Client: The surface this binder covers is an exposed strand at the target's N-terminus, with neighboring loops and helices. The target is a transaldolase family protein from Bacillota.

Target sequence: MEFIIDTVDLEEIRDAVDHLPIVGVTSNPSIVKKTSPKDFFGHMREIRQIIGDERSLHIQVIATEADEIVKEAHKIFEQVDDKVYVKVPTTYEGVKAMKILKAEGKNVTATAVYDLMQAYMALAAGADYIAPYTN

Starting minibinder, 71 residues: MDAKPNVMQFKLGGYSITAFLSKEELDEIRKKAPDGSEESLKKAVIQAVKDYLKENGVDPSDFKVESVSIL

Modelled complex:
């Protein structure tokens, strides 16, 4: 069983590492709003320093087309690290991007999974985590 | 290769946490939901999360389920 904390607040993450059996950090776009690209990647590097290499860091792409998703993922790997789990929405373009990233040996979290067909597509694409959409 | 396709979201002491289960863990929990209903399975998952918290020395008394999604 894996507990992943849903926050980008550094003090909250530090406290959770000390007191809770968390093995990773994730966020959604509404939590990570309007940060400049420099502040965003710097902030993600600070999270990595707190959680170490043994805990997962999940970062969602904002692009919707496969080629742009892959480019954004490559920038995340360059600016943060190549252990990052890139969160990709389970769309037709997203599944194409997941296949490309998995073929490169990278880590992928499928998100926005609404039904079993999307879950099967994400599994077939090689997703490491599947995060269904919750209402 | 084992994906972790199931999630539960909950709050504990102001933290927002997502729990991921392996297929193997889900199969074990399904044995504890004998009628096989979605409602019974969700209750079994919630109890497994509470038991895991206790096992790790965390008091689950402030535990609040926000969602359970089992595909």
């Amino acid at each position: 069983m894996e507990f992943i904390i849903d926050t980008v607040d550094l003090e909250e993450i530090r406290d959770a590492v000390d007191h809770l059996p968390i093995v990773g950090v994730t966020s959604n776009p509404s939590i990570v709003k309007k940060t400049s690209p420099k502040d965003f990647f710097g902030h993600m590097r600070e999270i990595r320093q707190i959680i170490g290499d043994e805990r997962s860091l999940h970062i969602q792409v904002i692009a919707t087309e496969a080629d742009e998703i892959v480019k954004e993922a490559h920038k995340i790997f360059e600016q943060v690290d190549d252990k990052v789990y890139v969160k990709v929405p389970t769309t037709y373009e997203g599944v194409k991007a997941m296949k490309i990233l998995k073929a490169e040996g990278k880590n992928v979290t499928a998100t926005a999974v609404y039904d079993l067909m999307q879950a099967y597509m994400a599994l077939a694409a090689g997703a490491d985590y599947i995060a269904p959409y919750t209402n | 290769m084992d994906a972790k396709p199931n999630v539960m979201q909950f709050k504990l002491g102001g933290y927002s946490i997502t729990a991921f289960l392996s297929k193997e863990e889900l199969d074990e929990i399904r044995k504890k939901a004998p009628d096989g209903s979605e409602e019974s399975l969700k209750k079994a998952v919630i109890q497994a999360v509470k038991d895991y918290l206790k096992e790790n020395g965390v008091d689950p008394s402030d535990f609040k389920v926000e969602s359970v999604s089992i595909l």

How do they meet?

Consultant: All structures and binding outcomes here are computed, not measured. The binder's second strand pairs with the backbone of target Glu2, Ile4 and Asp6, while its strands and helices gather around target Met1 and Phe3.

Client: The first step is the binder mutation A19G. What happens?

Consultant: Binder Ala19, in the second strand, rests against target Phe3. Glycine is predicted to be tolerated, without gain. It only grazes target Glu2 and Phe3, but a new backbone hydrogen bond from binder Asn6 to target Ile130 may compensate. The parent sequence, meaning the best design so far, changes only when a step improves on it.

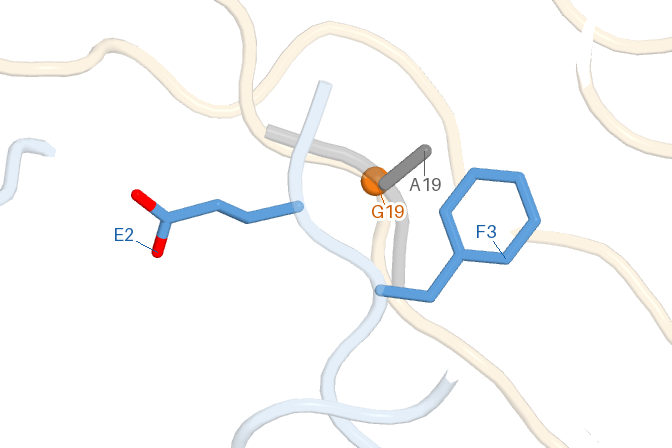
A19G beside target Glu2 and Phe3, with the old side chain gray, the new one orange and target residues blue. Only one of the repeated predictions is pictured each time, with dashes for its possible hydrogen bonds; the description keeps to bonds found in a majority of the models.

Client: What about F20Y?

Consultant: Binder Phe20 pairs with the backbone of target Glu2 and touches Ile4 and Tyr129. The mutation is computed to be favorable and enters the parent sequence. Tyrosine keeps those contacts and hydrogen-bonds to the backbone of target Ile130, a plausible source of the gain.

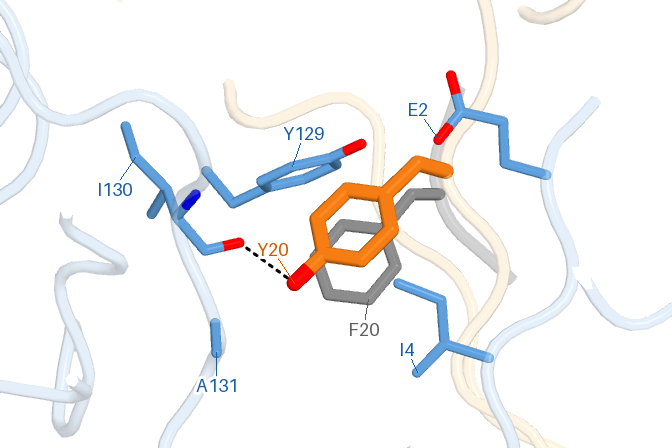
F20Y with target Glu2, Ile4, Tyr129, Ile130 and Ala131.

Client: And Y15F?

Consultant: Binder Tyr15, in the second strand, lies against target Ile5, Glu12, Ala16 and Leu20. Phenylalanine is predicted to be neutral, so tyrosine stays. The new ring covers much the same patch, suggesting that the hydroxyl matters little.

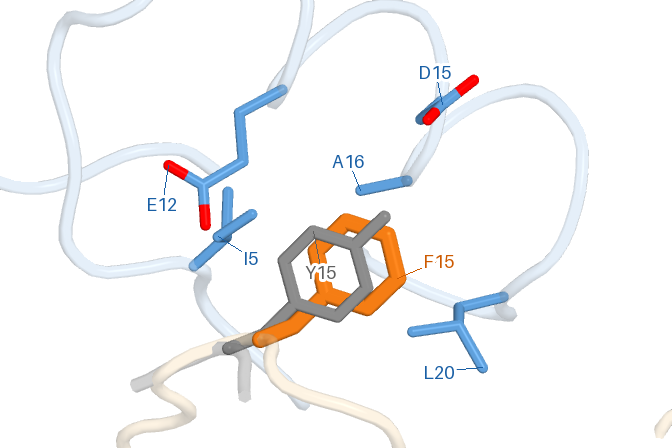
Y15F with target Ile5, Glu12, Asp15, Ala16 and Leu20.

Client: How do F10V and E25D fare together?

Consultant: Binder Phe10, in the first strand, touches target Phe3; binder Glu25, in the first helix, hydrogen-bonds to the backbone of target Met1. The pair is expected to hurt. Aspartate keeps that bond while valine loses steady contact, so lost packing is the likelier cause, though neither mutation is isolated.

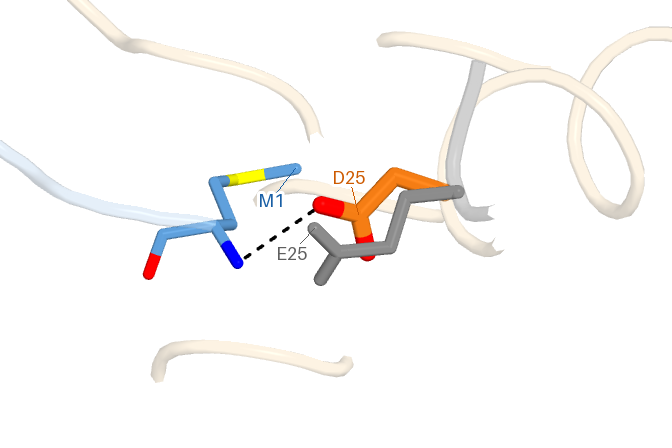
E25D beside target Met1.

Client: What does F63K do?

Consultant: Binder Phe63 reaches from a loop to target Leu20. Lysine is predicted to be tolerated but is not kept. It scarcely reaches that leucine, which suggests a dispensable contact.

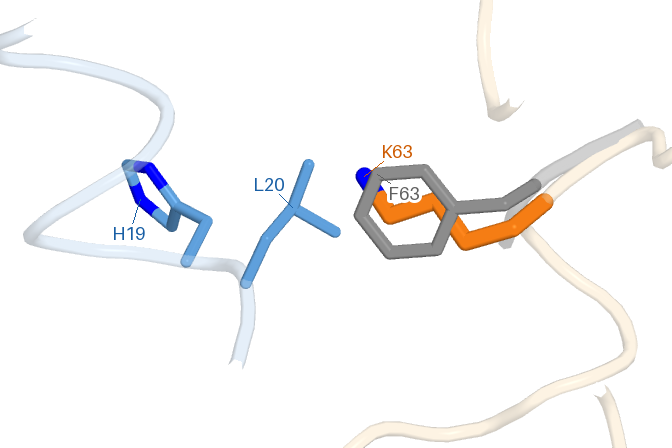
F63K near target His19 and Leu20.

Client: And A3E with Q9I?

Consultant: Binder Ala3, in a loop, meets target Tyr120, and binder Gln9, in the first strand, meets target Pro132. This step is computed to be unfavorable. Glutamate only brushes target Leu123, and isoleucine shifts to target Thr134. Either lost contact could be responsible.

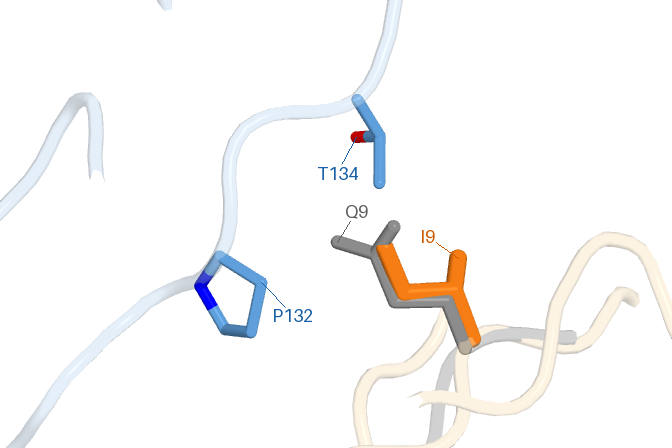
Q9I with target Pro132 and Thr134.

Client: What comes of F10W?

Consultant: Binder Phe10 sits against target Phe3, and tryptophan there is predicted to be severely damaging. It still reaches Phe3, but binder Leu12 loses that residue, and binder Val7 and Gln9 lose target Pro132. The larger ring may displace the first strand.

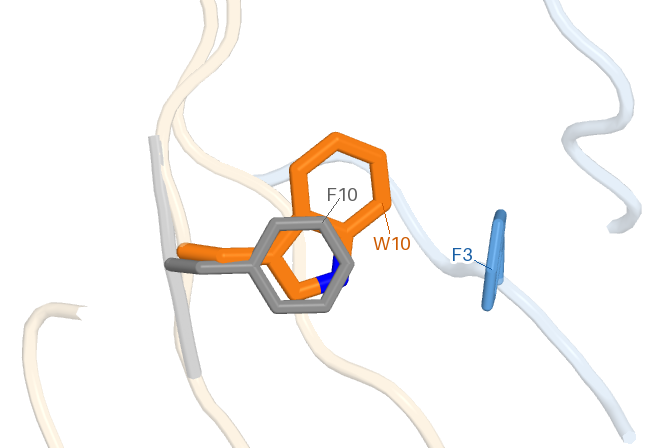
F10W beside target Phe3.

Client: How about I17R?

Consultant: Binder Ile17, in the second strand, touches target Phe3 and Ile5. Arginine is expected to hurt greatly. No reliable bound arrangement emerges, so its contacts are unknown; a long, charged side chain probably fits this hydrophobic patch poorly.

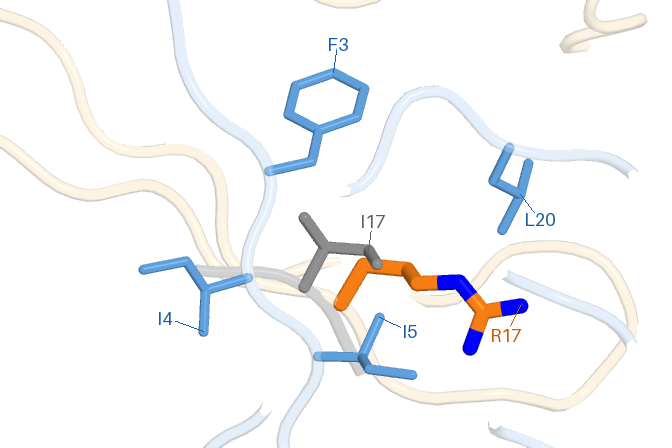
I17R with target Phe3, Ile4, Ile5 and Leu20.

Client: And L12W?

Consultant: Binder Leu12, in the first strand, bridges target Phe3 and Leu20. The mutation is computed to be unfavorable. Tryptophan retains only Leu20, and the strand loses contacts with target Pro132, again suggesting too much bulk.

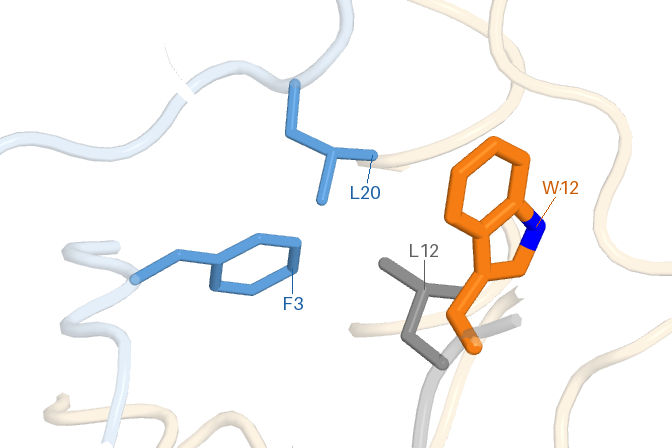
L12W with target Phe3 and Leu20.

Client: What happens with F63H?

Consultant: Binder Phe63 leans on target Leu20. Histidine is expected to make little difference and is not adopted. It preserves the contact, but given the lysine result, this position seems permissive.

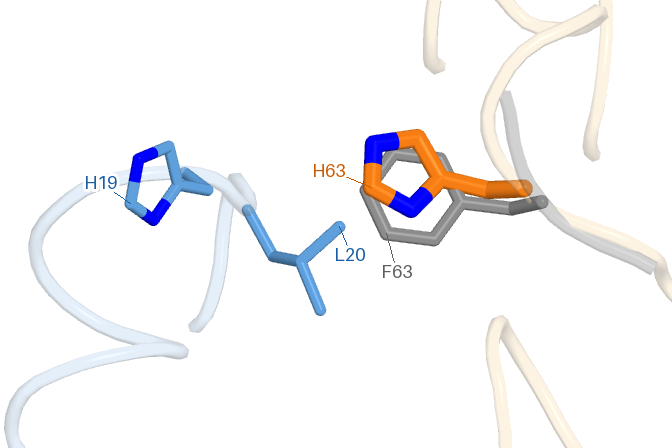
F63H near target His19 and Leu20.

Client: What about L71K?

Consultant: Leu71, at the binder's C-terminus, touches target Pro132. Lysine is predicted to be damaging. It touches the same proline, so the contacts leave this unexplained.

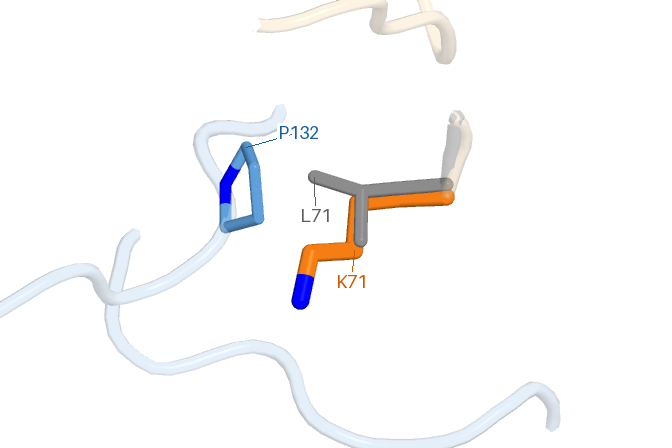
L71K beside target Pro132.

Client: And V7S?

Consultant: Binder Val7, in the first strand, also meets target Pro132. Serine is predicted to be advantageous and joins the parent sequence. It keeps that contact, while binder Lys4 regains backbone hydrogen bonds to target Asp128 and Ile130. A smaller residue may let the adjoining loop settle, although some Lys4 contacts also return in unfavorable steps.

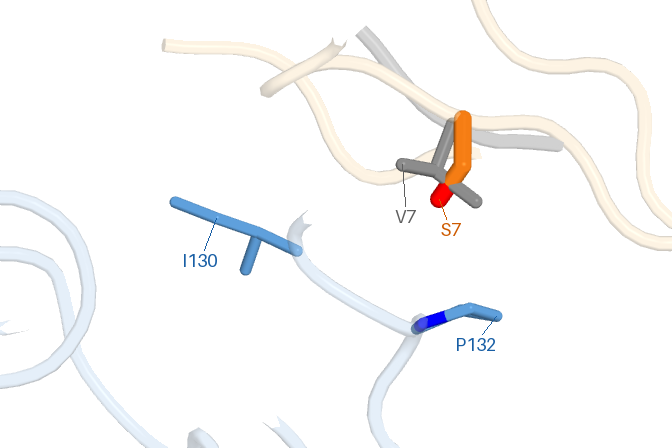
V7S with target Ile130 and Pro132.

Client: How does F10M with E25L turn out?

Consultant: Binder Phe10 contacts target Phe3, and binder Glu25 hydrogen-bonds to target Met1. Together the mutations are expected to hurt. Both new residues touch the same partners, but leucine cannot make the hydrogen bond. Losing that bond, the aromatic ring or both could explain it.

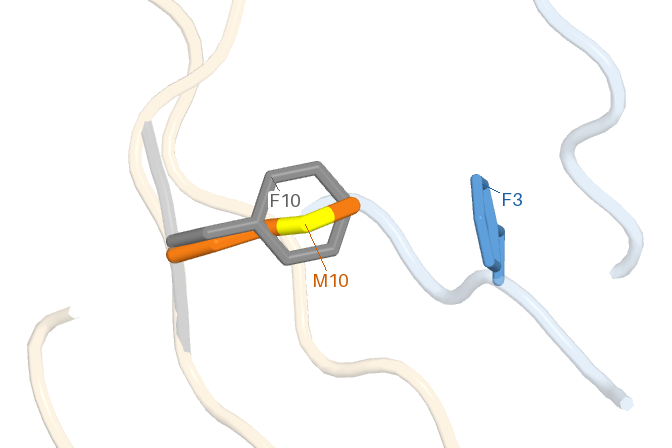
F10M beside target Phe3.

Client: What of L12V with Y20F?

Consultant: Binder Leu12 now only skims target Leu20, while binder Tyr20 pairs with target Glu2 and touches Ile4, Tyr129, Ala131 and Pro132. The combination is predicted to be tolerated, leaving the parent sequence unchanged. Valine has no lasting contact, and phenylalanine keeps all but Pro132. The tyrosine's bond to target Ile130 is already absent in this parent, perhaps making the hydroxyl expendable.

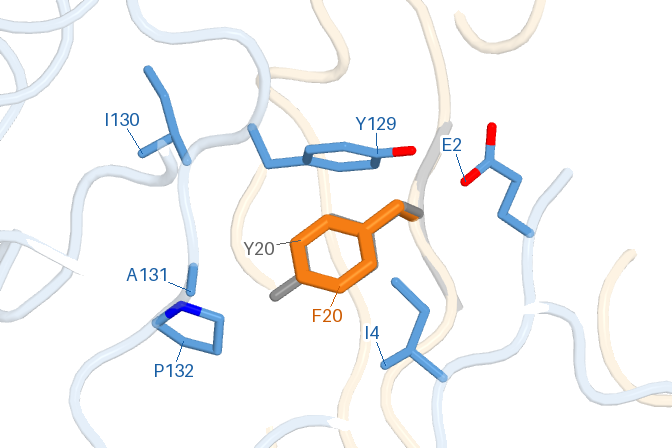
Y20F with target Glu2, Ile4, Tyr129, Ile130, Ala131 and Pro132.

Client: And S16D with Y52K?

Consultant: Binder Ser16 pairs with the backbone of target Asp6; binder Tyr52, in the second helix, covers target Met1, Phe3 and Pro21. This step is expected to help, and both mutations are kept. Aspartate preserves the pairing, and lysine retains Met1 and Phe3. Binder Val58 picks up target Pro21, and binder Glu25 settles against target Met1. That repacking may contribute, but neither mutation can be credited alone.

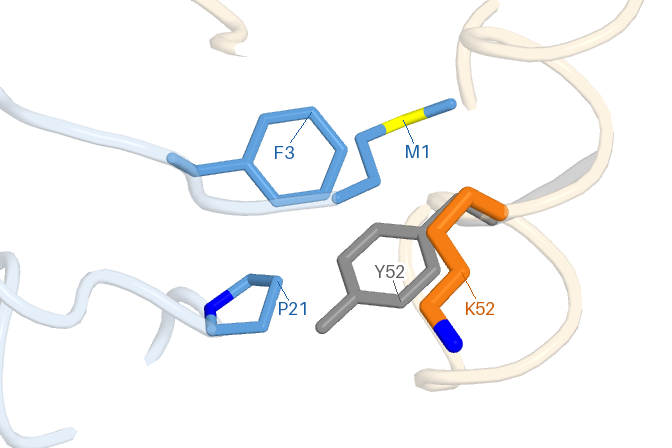
Y52K with target Met1, Phe3 and Pro21.

Client: What do S7P and A48V do?

Consultant: Binder Ser7 touches target Pro132, and binder Ala48, in the second helix, hardly reaches target Met1. The pair is computed to be strongly unfavorable. Both contacts persist, though binder Tyr20 loses target Pro132. Proline lacks a backbone NH and may distort the strand, but a role for valine cannot be excluded.

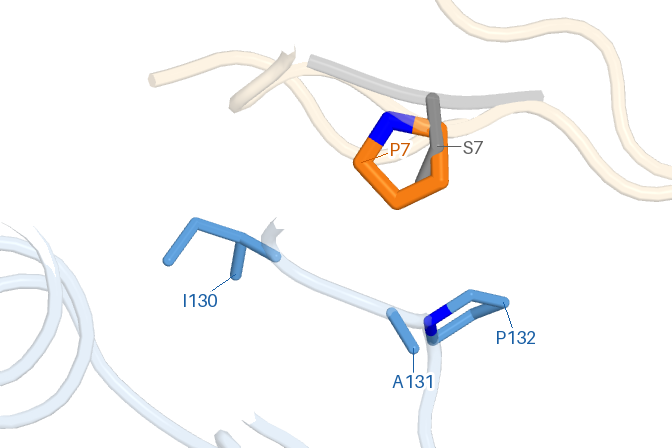
S7P with target Ile130, Ala131 and Pro132.

Client: Which design comes out best overall?

Consultant: The one carrying F20Y, V7S, S16D and Y52K. Together they are predicted to be highly advantageous over the start, with a confidently modelled interface.

Final sequence: MDAKPNSMQFKLGGYDITAYLSKEELDEIRKKAPDGSEESLKKAVIQAVKDKLKENGVDPSDFKVESVSIL

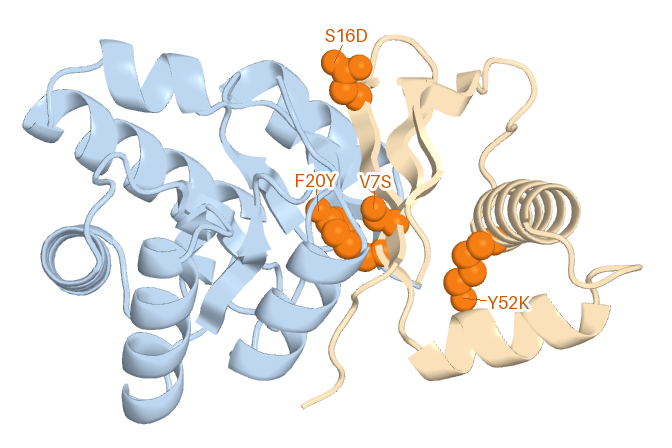
The final complex, with the target pale blue, the binder pale orange and side chains that differ from the start as orange spheres.

Client: So what does this target want from a binder?

Consultant: The predictions favor backbone pairing from binder positions 16, 18 and 20 to target Asp6, Ile4 and Glu2, with well-fitted hydrophobic side chains, notably binder Phe10 and Ile17, around target Phe3. Aromatic rings at binder positions 15 and 20 cover either end of the paired strand, with tyrosine at 20 preferred in at least one setting. Elsewhere on the binder, they favor serine at 7, leucine at 71, Asp16 together with Lys52, and possibly a hydrogen-bond acceptor at 25 for target Met1.

They argue against arginine at binder position 17, tryptophan at 10 or 12, and lysine at 71. Proline at 7, valine or methionine at 10, and A3E with Q9I are also suspect, though only from paired mutations. Binder position 63 appears to leave room for variation.